Our target is a bacterial protein containing an FR-type FAD-binding domain, and the sequence shown may be just one domain of it.

Target sequence: MAQTIQLLMSTPVTHDTKRLVFTRPDDFDFTPGQGVELAIDLPEWRDEKRPFTPTSLRSDRVLEFTIKGYADHDGMTKKLHTLQPGATLTISEPFGTIAYRGPGVFVAGGAGITPFIAILRELAQAGTIARHSLIFSNKTPANIICQQELMAYLGERCCFTCTGESAPGLASRRVDEKFLAEKISDFGQNFYVCGPPGFTEAVMAALESLGADPQHLVFEE

The site combines strands near the target's N-terminus with neighbouring loops and helices. Against it we have a minibinder of 65 residues.

Starting design: MKTEKELLKEIQKEYYNILDYLIAKGNKKAIKNSKKVKKLIKKVKKKNKFQADIIMKEFLRLVLL

Backbone model:
């Protein structure tokens, strides 16, 4: 049964991504990595449902989303970025997308980091993040969502690469088979992959070619 | 493209705007804690984005939770 949530706060994360914080229904329960469908509760937008992953912790009394605006091809996210406090959305029951299965490597492209944010926050809060690492690909340094937070959790186990711009202290390589072979020594661990379809497909294929067990590959298209 | 310093000023402005909104709506905790919350928000422009998120969580605790 869809419920109603109310926008409390909208603040920038990057030049094209915002953090939106909403009221949380009393009986709303989710596992980090699960998605929900959101729709803006206005006549012209009620049927424009889009899936997003909460980036808040299950212990938080609010719901947070980290949402990239796609002004050129997704009017719903563009509209979301204009909403003011008090705006109303509908929210679905949670549904499974990324399921955390234990220590391993997170491989993210662009906004594909968002299913991992709540998982990583929960691991950091629990003090169990040490056996995890992240490879995070973006076009430019300005696109990197939550860079300082991710570095605070993972330190040297966090690898940022930018494919469309060179920057001091950042890699500038594509996440291909050679790159993964250089960064990863144990292909028997879990791999969590999320990004644009081309990114996800290429990373999954490369990991399998390097010996990763398909049963340990967790992905979202 | 906005610098981090410019983004932090925008974030600080939005935190003040939501506090004003909550006070105008009669939120009891926001009215009670407004002075303490304004002190927290004032710090935002001298922080990094992750530290600003930490301030946001304390802000929300004082006014909503």
């Amino acid at each position: 049964m869809a419920q109603t949530i109310q926008l409390l706060m909208s603040t920038p994360v990057t030049h094209d991504t915002k953090r939106l914080v909403f009221t949380r229904p009393d009986d709303f329960d989710f596992t980090p990595g699960q998605g929900v469908e959101l729709a803006i509760d206005l006549p012209e937008w009620r049927d424009e449902k889009r899936p997003f992953t909460p980036t808040s912790l299950r212990s938080d009394r609010v719901l947070e989303f980290t949402i990239k605006g796609y002004a050129d091809h997704d009017g719903m996210t563009k509209k979301l970025h204009t909403l003011q406090p008090g705006a109303t959305l509908t929210i679905s029951e949670p549904f499974g997308t990324i399921a955390y299965r234990g220590p391993g490597v997170f491989v993210a492209g662009g906004a594909g980091i968002t299913p991992f944010i709540a998982i990583l926050r929960e691991l950091a809060q629990a003090g169990t993040i040490a056996r995890h690492s992240l490879i995070f690909s973006n076009k430019t340094p300005a696109n990197i969502i939550c860079q300082q937070e991710l570095m605070a959790y993972l330190g040297e186990r966090c690898c940022f690469t930018c494919t469309g711009e060179s920057a001091p202290g950042l890699a500038s390589r594509r996440v291909d088979e050679k790159f993964l072979a250089e960064k990863i020594s144990d292909f028997g661990q879990n791999f969590y992959v999320c990004g644009p379809p081309g990114f996800t497909e290429a990373v999954m294929a490369a990991l399998e070619s390097l010996g990763a067990d398909p049963q340990h590959l967790v992905f979202e298209e | 493209m906005k610098t981090e310093k410019e983004l932090l000023k925008e974030i600080q402005k939005e935190y003040y705007n939501i506090l004003d909104y909550l006070i105008a709506k009669g939120n009891k905790k926001a009215i009670k804690n407004s002075k303490k919350v304004k002190k927290l928000i004032k710090k935002v422009k001298k922080k990094n984005k992750f530290q600003a998120d930490i301030i946001m969580k304390e802000f929300l605790r004082l006014v909503l939770l």

All the structures here are predictions, and each verdict on binding is computed from their interfaces, with nothing measured. Each variant is made from the best design so far and compared with it.

## Variant 1: Glu14Lys

We begin in the binder's first helix, where Glu14 rests against the target's Thr11. Replacing it with lysine reverses the charge, and the modelled interface deteriorates sharply. The lysine touches target Pro12 and lies near target Lys18, so repulsion between positive charges is a likely cause. We keep the glutamate.

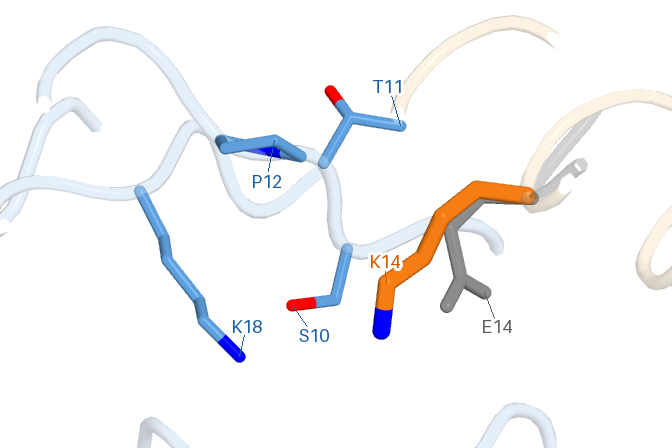
Glu14Lys, with the old side chain in gray, the new one in orange, and target residues Ser10, Thr11, Pro12 and Lys18 in blue. Each close-up shows one of several predicted models, with close polar atoms joined by dashes; the text counts only contacts that most of the models share.

## Variant 2: Phe50Tyr

Now move to the binder's third helix. Phe50 lies against a helical patch of the target formed by Gln148, Glu149 and Ala152, and tyrosine adds a hydroxyl to its ring. Predicted affinity is essentially unchanged. The new ring meets the same residues, which suggests that the hydroxyl is tolerated but adds little. Phe50 stays.

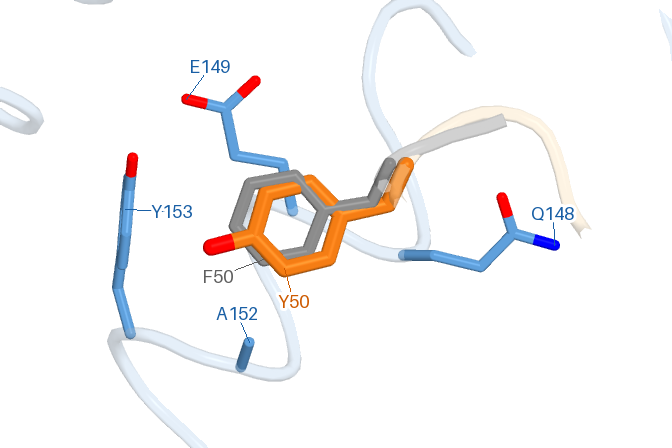
Phe50Tyr beside target Gln148, Glu149, Ala152 and Tyr153.

## Variant 3: Tyr15Val

Back in the first helix, Tyr15 covers the target's Met9 and Thr11. With valine in its place, predicted affinity is much lower. Valine only grazes Thr11 and no longer reaches Met9, and elsewhere binder Met56 loses contact with target Arg19. The small side chain probably leaves bare a surface that the ring covers, so we retain tyrosine.

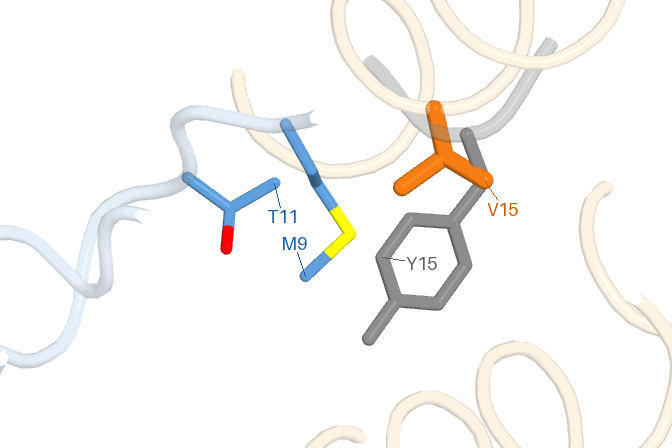
Tyr15Val with the target's Met9 and Thr11.

## Variant 4: Met56Val

From the third helix, Met56 reaches both Met9 and Arg19 of the target. What happens when it becomes valine? The modelled interface deteriorates severely. The prediction gives no reliable placement, so we have no new contacts to inspect. A short, branched side chain may be a poor substitute for a long, flexible one here. Methionine remains.

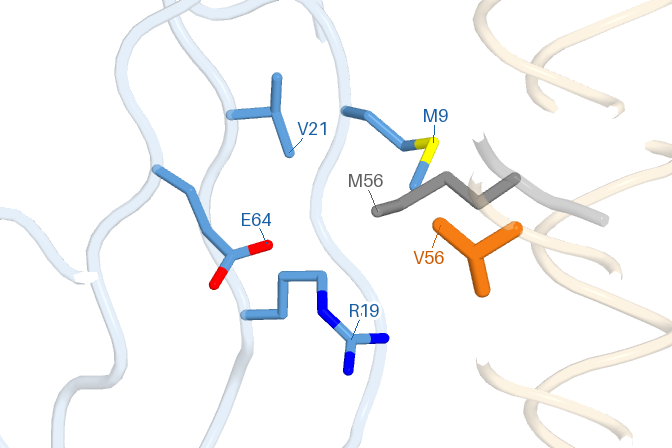
Met56Val among target Met9, Arg19, Val21 and Glu64.

## Variant 5: Asn48Gln

Asn48, in the loop just before the binder's third helix, leans on target Gln148. Glutamine keeps the amide and lengthens the side chain by one carbon. Predicted affinity comes out far lower. The glutamine hardly meets Gln148, and a new contact between binder Leu65 and target Val62 does not compensate. The fit here may depend closely on length, and we stay with asparagine.

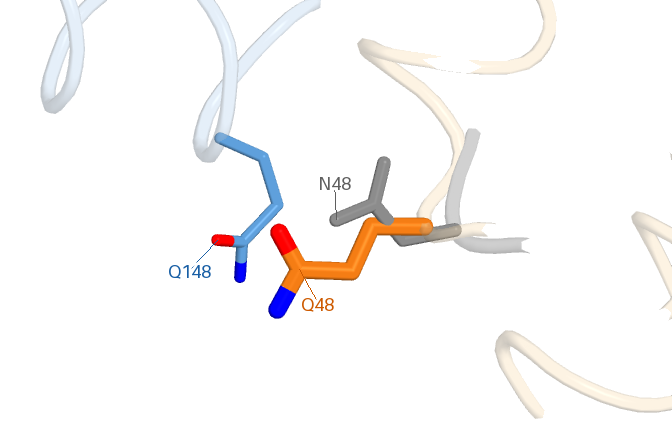
Asn48Gln next to the target's Gln148.

## Variant 6: Lys49Leu

Next door, at the start of the third helix, Lys49 donates a hydrogen bond to the backbone of target Val13. The replacement is leucine, and the modelled interface improves.

Leucine gives up that bond and only brushes target Val13 and Gln148, so the contacts do not explain the gain. Perhaps leucine supports the helix, or perhaps the bond never repays the cost of taking a polar group out of water. We carry Leu49 forward in the best design so far.

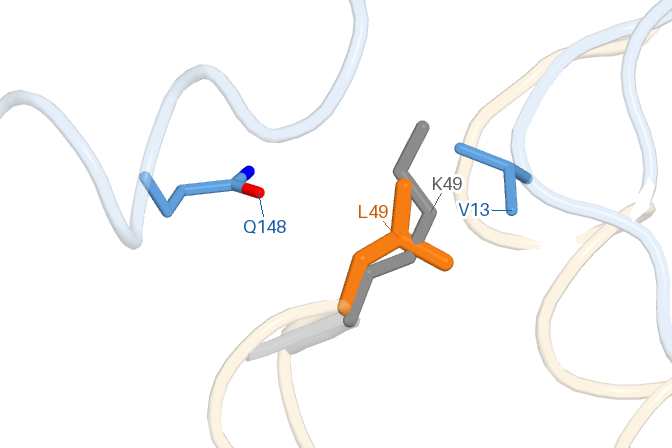
Lys49Leu with target Val13 and Gln148.

## Variant 7: Phe50Val

In this background, binder Phe50 touches target Tyr153 as well as Gln148, Glu149 and Ala152. Exchange it for valine, and predicted affinity is much lower. The modelled arrangement is too uncertain to read contacts from, but a reasonable inference is that this patch needs the broad face of a ring. Phenylalanine is kept.

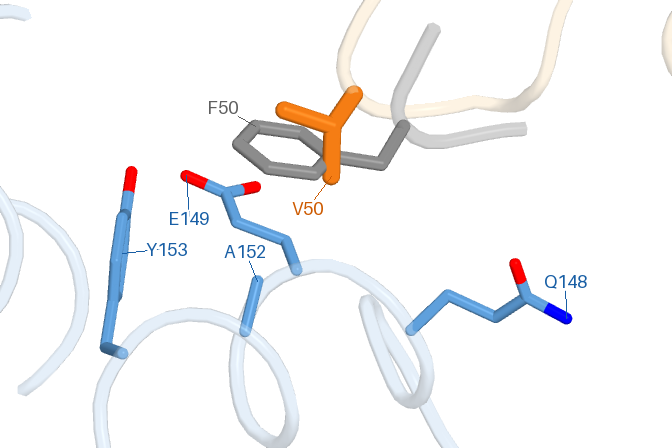
Phe50Val with the target's Gln148, Glu149, Ala152 and Tyr153.

## Variant 8: Met56Ile

We return to binder Met56, still lying against target Met9 and Arg19, and this time it becomes isoleucine. The modelled interface deteriorates markedly.

Isoleucine keeps both partners. Elsewhere, binder Lys57 gains a salt bridge to target Asp60, while binder Phe50 loses target Tyr153. Those changes hardly account for so large a drop. Isoleucine and valine both branch close to the backbone, though, and that shape may fit poorly here. We hold on to methionine.

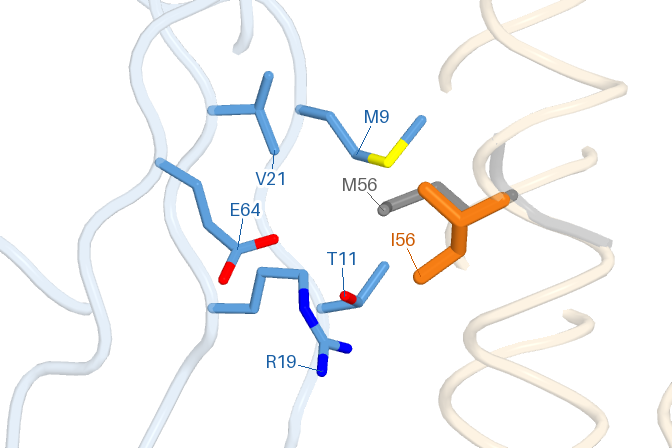
Met56Ile amid target Met9, Thr11, Arg19, Val21 and Glu64.

## Variant 9: Phe50Tyr

Here tyrosine replaces Phe50 again, now with Leu49 beside it and with the original ring touching target Gln148, Glu149, Ala152 and Tyr153. The modelled interface holds about level. Tyrosine loses Tyr153 but keeps the rest of the patch, so either aromatic ring seems to serve. The best design so far is unchanged.

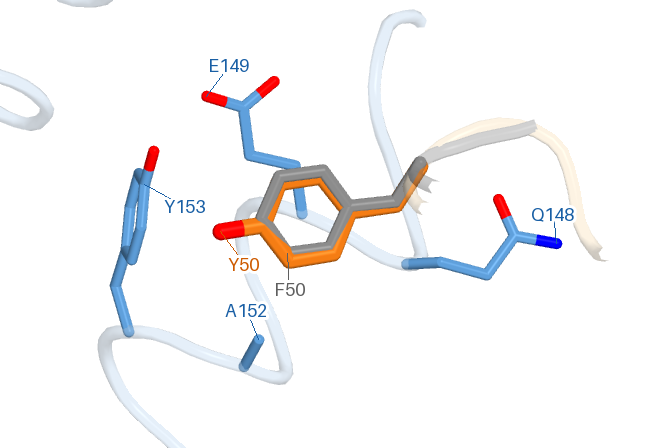
Phe50Tyr shown with Gln148, Glu149, Ala152 and Tyr153 of the target.

## Variant 10: Ile11Leu

Ile11, in the first helix, sits against target Pro12. Leucine has the same atoms, with the branch one carbon farther out. Predicted affinity is far lower, and no dependable geometry emerges to show why. Possibly the fit against the rigid proline ring depends on isoleucine's exact shape. Ile11 stays in place.

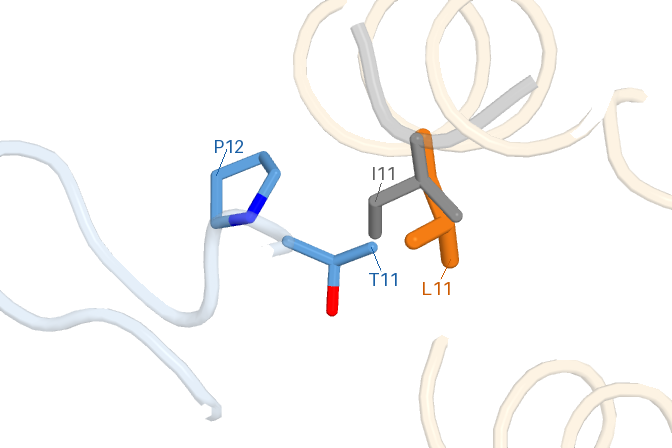
Ile11Leu near target Thr11 and Pro12.

## Variant 11: Leu49His

Binder Leu49, which only skims target Val13 and Gln148, now becomes histidine. The modelled interface deteriorates. Histidine restores the hydrogen bond to the Val13 backbone, but binder Met1 loses target His15, and binder Leu64 loses target Leu8.

Notice that lysine and histidine both make this bond, and both rank below leucine. Holding a polar group here may cost more than the bond returns. We continue with Leu49.

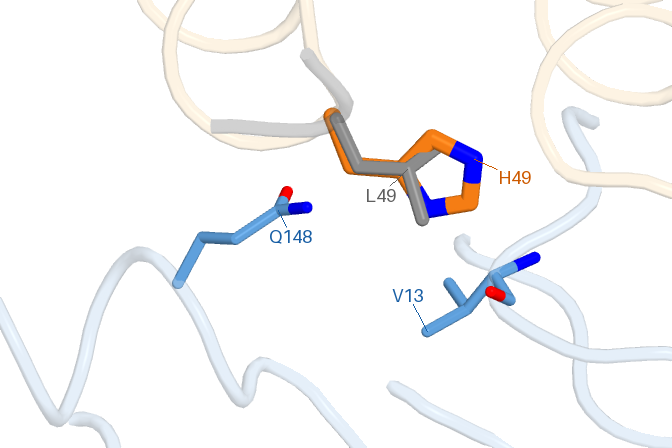
Leu49His alongside target Val13 and Gln148.

## Variant 12: Asn48Ser

Back in the loop, Asn48 and its contact with target Gln148 are tested with the shorter serine. Predicted affinity is a great deal lower. Serine, like glutamine, makes only glancing contact with Gln148. Since a longer and a shorter polar side chain both fare badly, asparagine probably has the reach and shape this spot needs, and it remains.

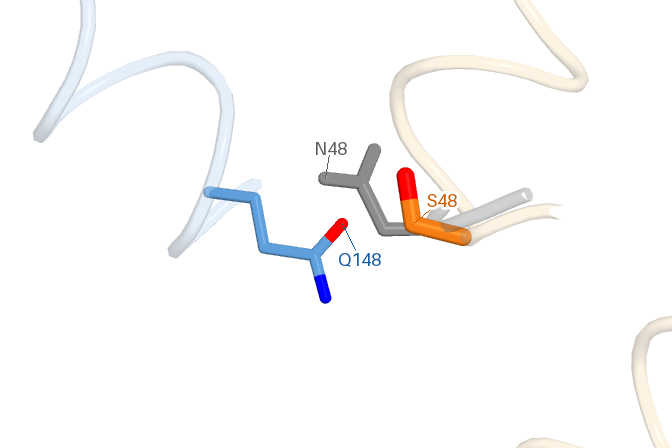
Asn48Ser beside target Gln148.

## Variant 13: Asp53Tyr

Asp53, in the third helix, touches target Arg19 and forms a salt bridge with it, while also sitting near the negative charge of target Glu149. With tyrosine here, predicted affinity is higher.

The tyrosine lies against target Arg19, Glu64 and Arg121, and forms hydrogen bonds to Glu64 and Arg121. Binder Met56 also gains target Val21, and binder Lys57 makes a salt bridge with target Asp60. Broader packing, new hydrogen bonds and relief from repulsion plausibly outweigh the lost charge pair. Tyr53 joins Leu49 in the best design so far.

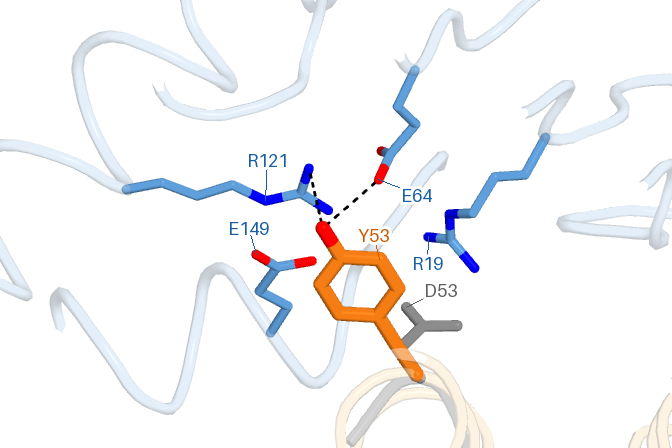
Asp53Tyr among target Arg19, Glu64, Arg121 and Glu149.

## Variant 14: Glu10Met

In the first helix, Glu10 rests on target Pro12, and methionine replaces it with an uncharged chain. Predicted affinity stays about the same. Methionine touches the same proline and finds no new partner, so charge seems to matter little at this position. We keep Glu10.

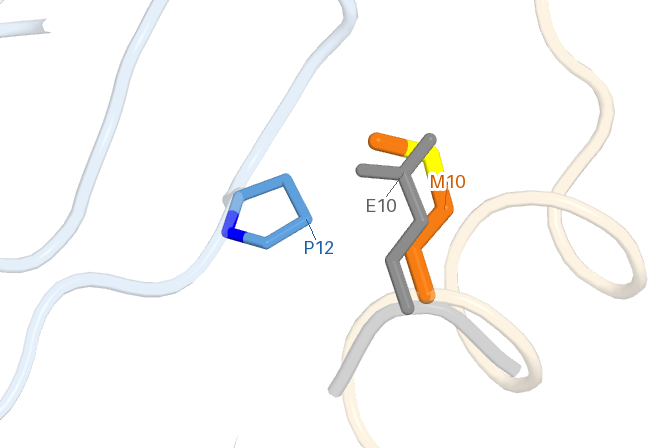
Glu10Met with the target's Pro12.

## Variant 15: Ile18Ser

Farther along that helix, Ile18 contacts target Met9. It is replaced by the small, polar serine, and the modelled interface improves.

Serine still touches Met9 and adds a hydrogen bond to the backbone of target Leu8. Its neighbours gain too: binder Glu14 meets target Ser10, and binder Asn17 and Tyr21 form hydrogen bonds to target Gln84 and Gln6, respectively. Binder Leu60 does lose Met9. The smaller side chain may let the helix settle closer to the strand. Ser18 is carried forward.

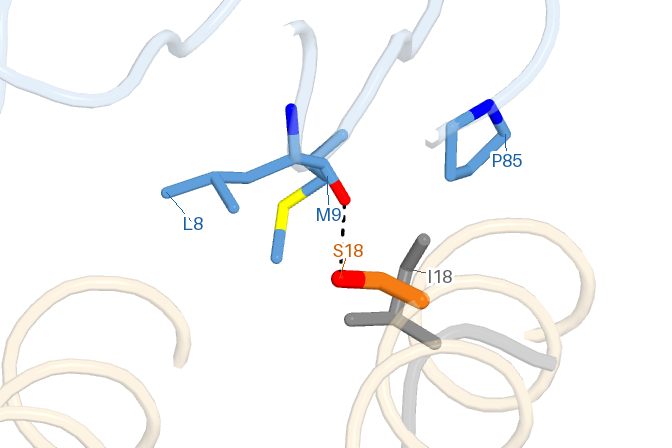
Ile18Ser with target Leu8, Met9 and Pro85.

## What the predictions favor

The best design overall combines Lys49Leu, Asp53Tyr and Ile18Ser. Its predicted affinity is far higher than that of the starting design, and its interface is modelled with confidence.

Final design: MKTEKELLKEIQKEYYNSLDYLIAKGNKKAIKNSKKVKKLIKKVKKKNLFQAYIIMKEFLRLVLL

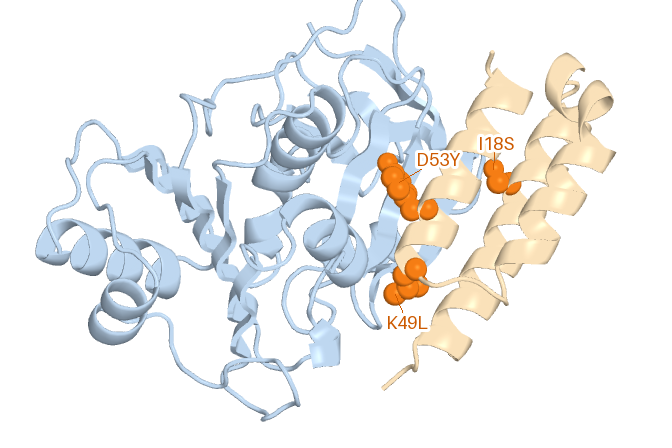
The whole final complex, with the target in pale blue, the binder in pale orange, and the changed side chains Ser18, Leu49 and Tyr53 as orange spheres.

So what does this target want from a binder? Along its strand from Met9 to Pro12, the predictions favor closely fitted, largely nonpolar side chains: the binder's Ile11, the ring of Tyr15 and the unbranched Met56. At the target's helical patch around Gln148, they favor asparagine at binder position 48 and phenylalanine or tyrosine at 50, with leucine between them. They also favor a tyrosine at 53 that reaches target Glu64 and Arg121, and a small serine at 18 that bonds to the strand's backbone. Binder position 10 accepts glutamate or methionine.

The predictions argue against a positive charge at binder position 14, near target Lys18, and against shrinking the binder's rings at 15 or 50 to valine. They also disfavor leucine at 11, a longer or shorter substitute at 48, branching close to the backbone at 56, and lysine or histidine at 49, even though each of those two offers a hydrogen bond.